# Side-chain replacements in an antibody Fv designed against ClpS

The target was the ATP-dependent Clp protease adapter protein ClpS from an unclassified Picosynechococcus.

Target sequence (residues cited without a prefix): MSTGVIEKRSAATVRKPAPRYRVLLHNDDFNPMEHVVQTLIQTVAGLTQPQAVSIMMEAHTNGLALVITCVQEHAEFYCETLKSHGLSSTIEPDD

Starting Fv (heavy chain H: and light chain L:, each numbered sequentially): VH: EVQLVESGGVLVKPGGSLKLSCAASGFTFSNYFMSWVRQTPEKRLEWVATINKDGSQKYYTDDVKGRFTVSRDNARNNLFLQMSHLRSEDTGIYYCSRLTKFGTADFWGRGTTLTVSS VL: DIQMTQSPTSLSVSVGETVTITCRISENKVAFVAWYQQKEGKSPQLLVYANDKLADGVPSRFSGSGSGTQYSLKINSLQSEDFGNYYCQHTFSYPYTFGGGTKVEIK

Predicted starting complex, target first:
Amino acid sequence: MSTGVIEKRSAATVRKPAPRYRVLLHNDDFNPMEHVVQTLIQTVAGLTQPQAVSIMMEAHTNGLALVITCVQEHAEFYCETLKSHGLSSTIEPDD
Amino acid sequence: EVQLVESGGVLVKPGGSLKLSCAASGFTFSNYFMSWVRQTPEKRLEWVATINKDGSQKYYTDDVKGRFTVSRDNARNNLFLQMSHLRSEDTGIYYCSRLTKFGTADFWGRGTTLTVSS
Amino acid sequence: DIQMTQSPTSLSVSVGETVTITCRISENKVAFVAWYQQKEGKSPQLLVYANDKLADGVPSRFSGSGSGTQYSLKINSLQSEDFGNYYCQHTFSYPYTFGGGTKVEIK
């Protein structure tokens, strides 16, 4: 009379969304503004030019700017791609 | 204290060649884009060239492409402008400048005067 | 290429007056405009960058403003040390073109 494996689910055990990570751009006093903006637009799908300019300005002013929040695999890809173009970037968990 | 000192400006005949130098001190030279800007006898300012941190990317105004080459020696804190096929229109004061990330020159040298005349 | 049309070419003014110098950019695209002051026999010095940000050590009587194709430098209550030439520059994308300059001289 084995009922086999019963997957127990309750409202308290509903699967959580995949962890999200913040992709950060650090201040960069050395690359031209146009390079920073174009790299952001080319790397992050759907990022508009005004958004990229705002991100660059925030990084300059505050030392750090949020580029995008996404799942870890995409965040790692974006961060490494930004770094491969000479920009300073890190990721961190979004919690 | 930031200092930029240009040298090498002289009188040269049209068609001649000349290399300008800029000695930098008081900051970490290799961390900055650098530019050459010239001032005509009519007092107009003209951007000439910009070079990135390691010298791998160089940008020029159209009038000087193919005739001028910007370069840098980060070990010795020097910026250079190699000029050839000089024209009378190249006459002016040549300034070395340090660029911020906004592309603005926050420090300028005293300039060196180039005169191209027969 | 972006052209910078600066006006007026010259101003004759007295100490204490307010001066406004304008630059028009030939295209309506992203622009960062810088303003420089050059006194007779000296090299240019940065006053304003990124349209409206005052460079370190520049007196607060100087201000930059503008958006789109129109940018301005304002000098409130001009002082005797403010006479000289003023230049705007576009600095977002190459070429980094300068305006033609404005001579501010004593009336």

All structures and binding outcomes described here were predicted by computation rather than measured.

## The light-chain edge and the heavy-chain aromatics

The first variant, L:K29V in CDR-L1, brought a large decline in predicted affinity from the starting design. L:K29 had made no steady contact with the target, yet the valine variant could not be placed on ClpS with confidence. The contacts did not explain this loss, and the lysine stayed.

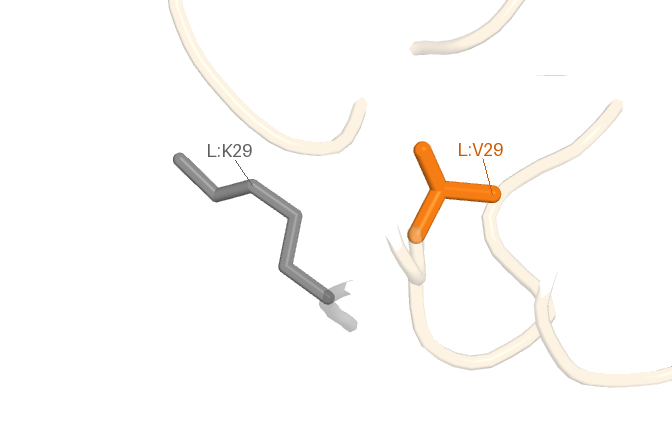
L:K29V is laid onto the starting pose, with no target residue near enough to draw; in the close-ups, old side chains are gray, new ones orange and target residues blue. Throughout, dashed lines are the polar contacts of just the one model drawn; the description keeps to bonds found in a majority of the models.

With the starting design as the baseline, H:F33W, H:Q57I and H:F102Y together raised predicted affinity greatly. In CDR-H1, H:F33 had rested against target F30, N31 and P32. The tryptophan, whose ring carries an NH donor, hydrogen-bonded to N31 and lay against P32 and H35. In CDR-H2, H:I57 grazed H35, where the glutamine had made no steady contact. In CDR-H3, H:Y102 kept the phenylalanine's contact with M33 but left M57 and H60.

The pose also shifted. H:K101 gained packing on M33 and hydrogen bonds to H60 and the D28 backbone, while L:V30 left Q49 and L:F32 left M56 and M57. The added hydrogen bonds may have outweighed the lost packing, although no single replacement could be credited. This variant became the current lead.

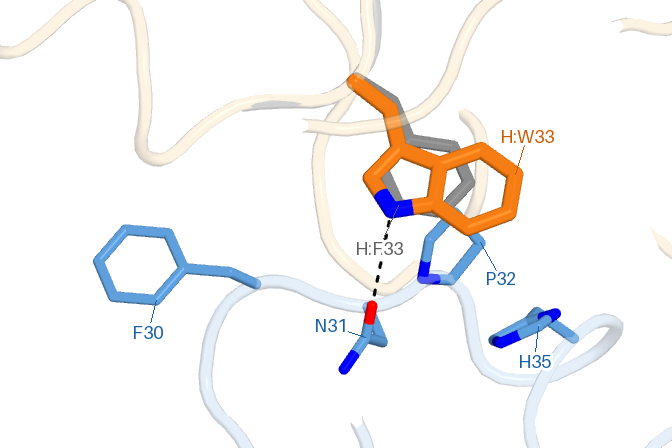
H:F33W is shown beside target F30, N31, P32 and H35, with the old binder laid onto the new pose.

## The rings facing target residues 30 to 35

As for H:Y102G combined with L:F92G and L:Y94G in CDR-L3, the Fv was predicted to bind far worse than the current lead. H:Y102 had packed on M33 and L:Y94 on E34, while L:F92 had brushed E34 and V53. The variant had no reliable pose and was discarded. Glycine both removes packing surface and makes a loop more flexible, and either effect could have contributed.

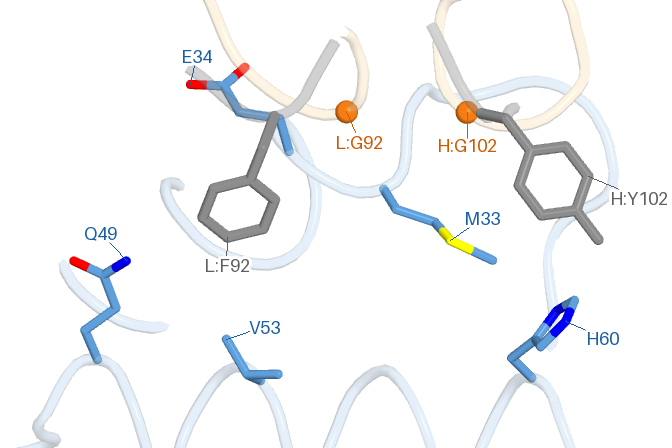
H:Y102G and L:F92G are laid onto the earlier pose near target M33, E34, Q49, V53 and H60.

With H:N31H, L:F32Y, L:F92L and L:Y94T, the modelled complex seemed far more loosely bound. In the current lead, H:N31 lay against F30, L:F32 against M33 and L:Y94 against E34, with L:F92 only skimming the surface. No dependable pose emerged, so the loss could not be traced to any one position. All four were left as they had been.

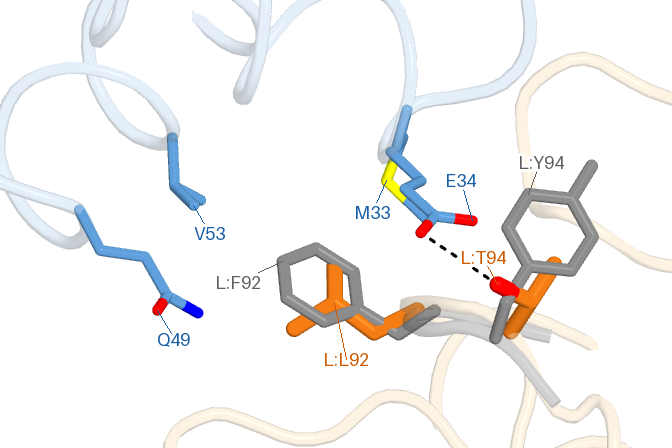
L:F92L and L:Y94T are shown with target M33, E34, Q49 and V53.

The CDR-H1 variant H:N31A, H:Y32A and H:W33T showed a steep decline in predicted affinity. H:N31 and H:Y32 had both packed on F30, and H:W33 had engaged target N31, P32 and H35. The smaller side chains probably could not cover this stretch of ClpS. The model found no convincing placement, and the variant was dropped.

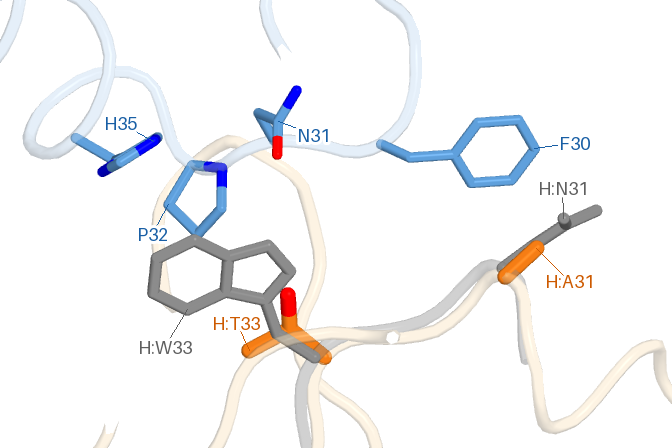
H:W33T and H:N31A are laid onto the earlier pose beside target F30, N31, P32 and H35.

## The surfaces around V53 and F30

Relative to the current lead, H:L99V in CDR-H3 and L:V30Y in CDR-L1 raised predicted affinity. Neither old residue had been in steady contact with ClpS. H:V99 now just reached P32, and the long aromatic side chain of L:Y30 settled on V53, a nonpolar partner well suited to a ring. Elsewhere, H:K101 formed a salt bridge with D29, and L:F92 packed on M33 and E34. The benefit could not be divided between the replacements, and both entered the current lead.

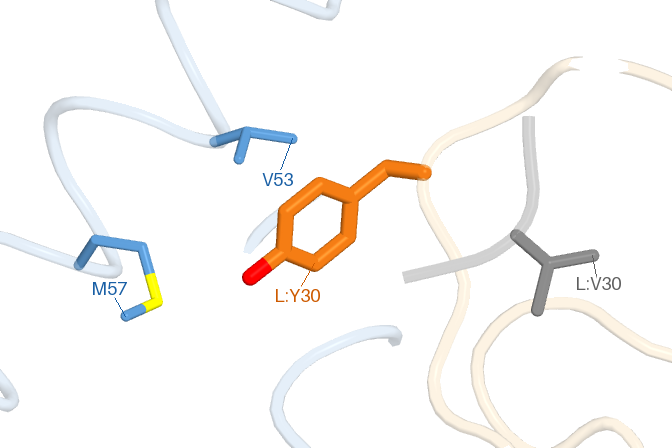
L:V30Y is shown with target V53 and M57.

As for H:Y32F, the Fv was expected to bind about as well as before. Both rings packed on F30, which suggested that the tyrosine hydroxyl added little there. The current lead kept its tyrosine.

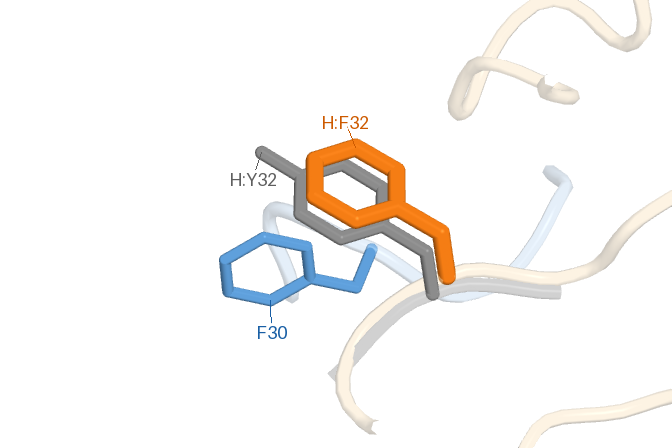
H:Y32F is shown next to target F30.

## CDR-L3 and the heavy-chain loops around M33 and E34

With L:F92H alone, the predicted complex seemed much more loosely bound. By this stage L:F92 lay against M33, E34, V37, V53 and M56, a mostly hydrophobic patch. The histidine made only glancing contact with E34, and the salt bridge from H:K101 to D29 disappeared. A smaller, polar ring was probably a poor partner for methionine and valine side chains, and it was not adopted.

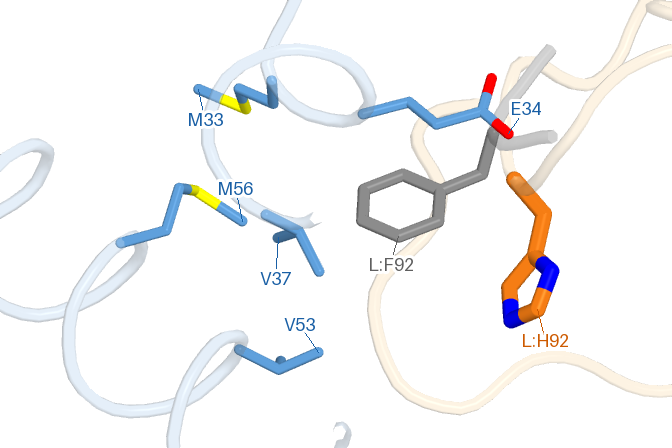
L:F92H is shown among target M33, E34, V37, V53 and M56.

Combining H:W33Y, H:T100N and H:Y102F produced a large decline in computed affinity. H:Y33 kept P32 but lost the tryptophan's hydrogen bond to N31 and its packing on H35. H:N100 lost the threonine's faint contact with P32, and H:F102 moved from M33 to M57 and H60. L:F32 gained M57 and L:F92 gained Q49, but L:F92 left E34 and M56, and H:K101 no longer packed on M33. The new peripheral contacts apparently did not repay the central losses, so the current lead stood.

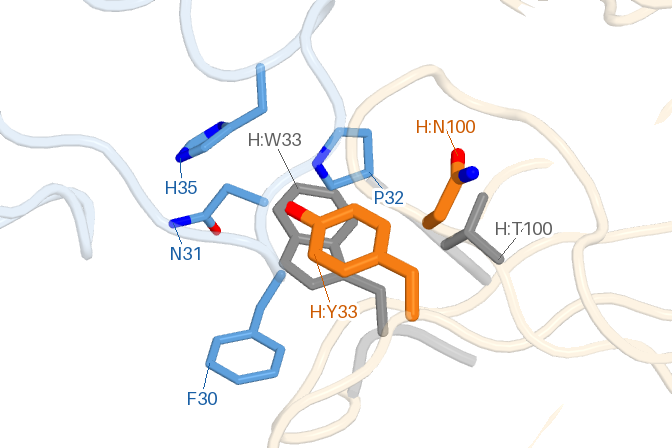
H:W33Y and H:T100N are shown with target F30, N31, P32 and H35.

Against the same baseline, L:Y96L in CDR-L3 lowered predicted affinity. The tyrosine had only grazed P32 and E34, whereas the leucine packed on E34 without offering its carboxylate a polar partner. H:I57 gained packing on H35 and H85, and H:Y59 a hydrogen bond to H35. However, H:K53 left F30, L:F92 left E34, and the salt bridge between H:K101 and D29 broke. The exchange appeared unfavorable on balance, and the leucine was set aside.

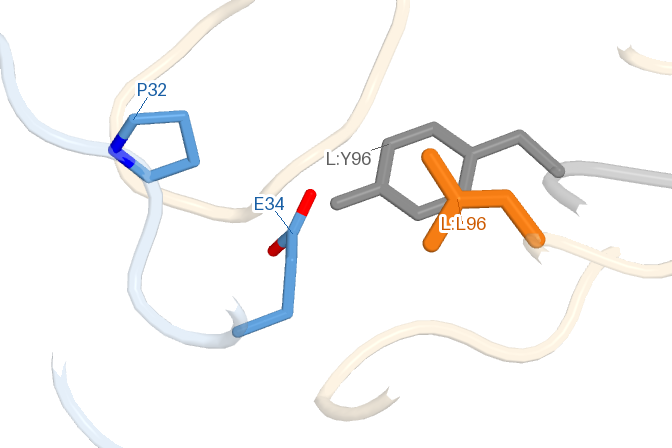
L:Y96L is shown beside target P32 and E34.

As for L:Y96K, the Fv ended up binding better in the prediction. In place of the tyrosine's light touch, the lysine formed a salt bridge with E34, although L:Y94 stopped packing on that residue. Leucine and lysine had each been tested alone and each reached the glutamate, so the comparison pointed to complementary charge as the useful property. L:K96 joined the current lead.

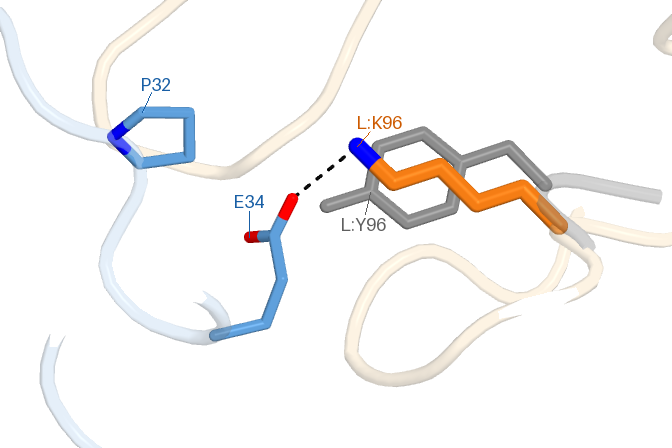
L:Y96K is shown beside target P32 and E34.

## The heavy-chain hydrogen bonds and the neighbors of F30

With H:W33F and H:Y102L, the modelled complex seemed far less tightly bound. H:F33 still covered P32 and H35 but could not hydrogen-bond to N31. Likewise, H:L102 still packed on M33 but lacked the hydrogen bond that the tyrosine by then made to H60. L:F32 gained M57, while H:K101 lost its packing on M33 and L:F92 left M56. Since both new side chains preserved local packing, the missing polar groups were a plausible cause. Neither replacement was kept.

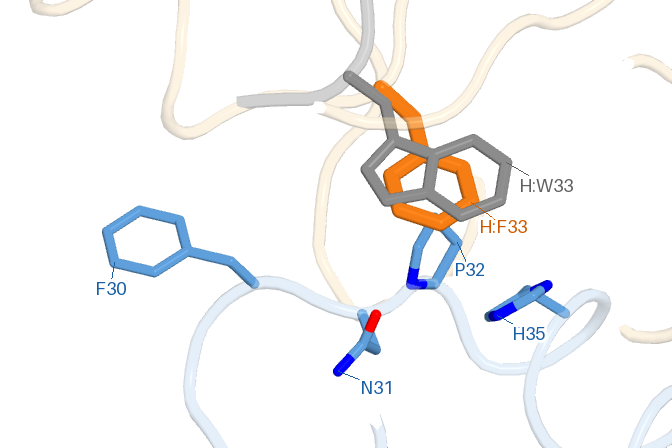
H:W33F is shown with target F30, N31, P32 and H35.

The variant carrying H:N31L, H:K101N and H:G103N also fell far below the current lead in predicted affinity. H:K101 had hydrogen-bonded to N27, H60 and the D28 backbone while packing on D29, M33 and H60. The shorter, neutral asparagine retained only the D29 packing and a backbone-to-backbone hydrogen bond with M33. H:L31 still met F30, and H:N103 packed on P32, where the glycine had skimmed P32 and E34. L:Y94 regained E34, but L:K96 lost its salt bridge and H:K53 left F30. The loss of the H:K101 network was the likeliest explanation, though it was not isolated, and the variant was rejected.

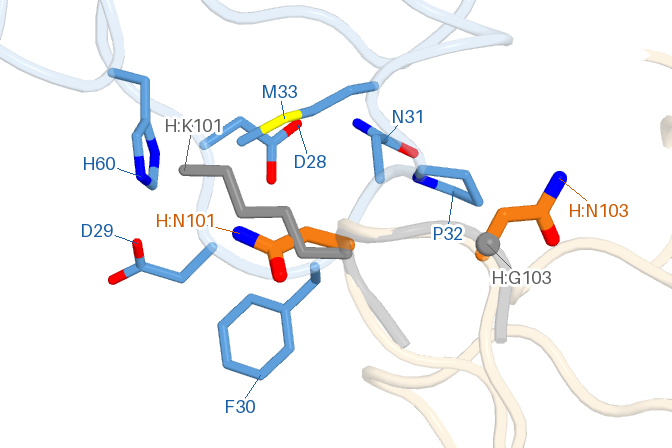
H:K101N and H:G103N are shown with target D28, D29, F30, N31, P32, M33 and H60.

Compared with the current lead, H:N31M, H:W33F and L:F32M lowered expected affinity. H:F33 again kept P32 and H35 without the hydrogen bond to N31. H:M31 lost the asparagine's contact with F30, as did the unchanged H:Y32 and H:K53, and H:K101 stopped packing on M33. In partial compensation, L:M32 added M57 to the M33 contact, H:I57 reached H85, and H:Y59 hydrogen-bonded to H35 and packed on Q38. A weaker hold on F30 and N31 may have outweighed these gains. The current lead was unchanged.

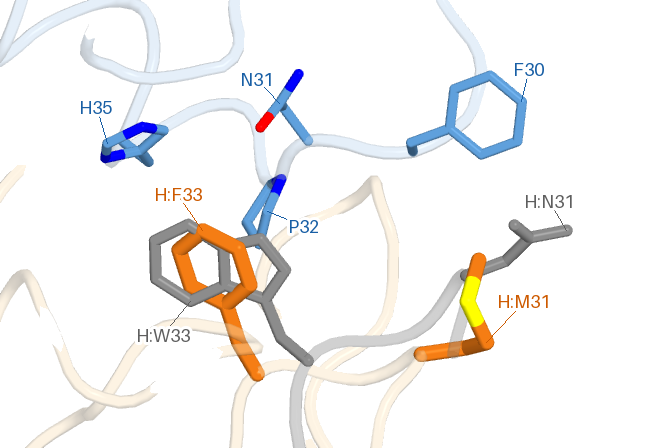
H:W33F and H:N31M are shown with target F30, N31, P32 and H35.

As for H:K53L, H:T104A, H:A105L and L:F92L, the Fv was predicted to bind better. In CDR-H2, H:L53 packed on F30 as the lysine had, now without a charge beside the ring. H:104 and H:105 in CDR-H3 made no steady target contact before or after, so any effect of theirs was presumably indirect. L:L92 kept M33 and V53 but gave up E34, V37 and M56. H:W33 gained packing on N31 and a hydrogen bond to the F30 backbone, H:I57 packed on H35, and H:Y32 left F30.

L:F92L had also been part of an earlier variant that fared poorly, so leucine there could be called tolerated in this setting, but not beneficial in itself. All four replacements were carried forward.

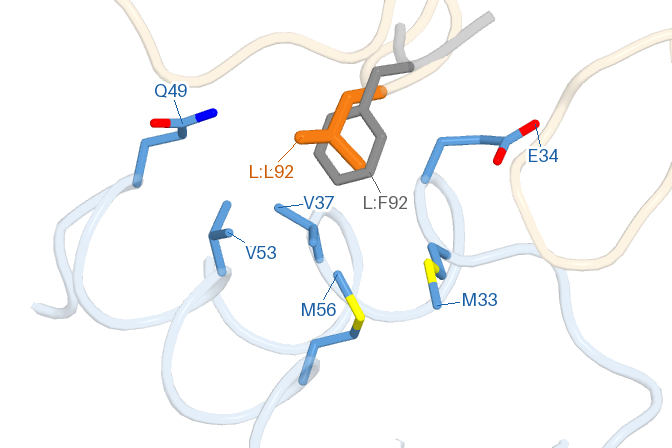
L:F92L is shown among target M33, E34, V37, Q49, V53 and M56.

## What the predictions favored at the ClpS surface

That last variant was the best design overall, with a confidently modelled interface and far higher predicted affinity than the start. It carried H:F33W, H:K53L, H:Q57I, H:L99V, H:F102Y, H:T104A, H:A105L, L:V30Y, L:F92L and L:Y96K.

Final Fv: VH: EVQLVESGGVLVKPGGSLKLSCAASGFTFSNYWMSWVRQTPEKRLEWVATINLDGSIKYYTDDVKGRFTVSRDNARNNLFLQMSHLRSEDTGIYYCSRVTKYGALDFWGRGTTLTVSS VL: DIQMTQSPTSLSVSVGETVTITCRISENKYAFVAWYQQKEGKSPQLLVYANDKLADGVPSRFSGSGSGTQYSLKINSLQSEDFGNYYCQHTLSYPKTFGGGTKVEIK

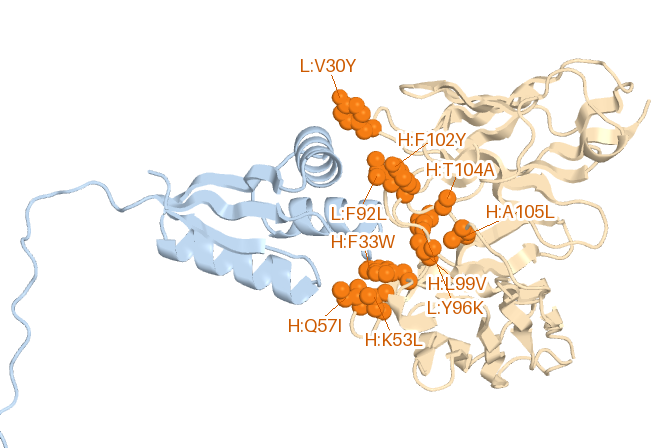
The whole final complex is shown with the target pale blue, the binder pale orange and the side chains that differ from the start as orange spheres.

The predictions favored a binder centered on target residues N27 to H35, with a long, positively charged side chain at each of two acidic sites. H:K101 paired with D29 and hydrogen-bonded to N27, H60 and the D28 backbone, while L:K96 paired with E34. They also favored aromatics able to hydrogen-bond: tryptophan at H:33 across F30 to P32 and H35, and tyrosine at H:102 between M33 and H60. Every variant that replaced either one fared worse, though always with other changes present.

Around this center, the preferred designs supplied nonpolar packing. H:L53 met F30 alongside H:N31, H:V99 met P32, and H:I57 met H35 and H85. L:F32 lay on M33, phenylalanine or leucine at L:92 on M33 and V53, and L:Y30 on P50 and V53.

Among single replacements, the predictions argued against polar histidine at L:92, leucine at L:96 and valine at L:29, where the lysine eventually packed on Q49. They also disfavored stripping several contact residues down to small side chains, and trading the central hydrogen bonds and salt bridges for extra packing at the rim.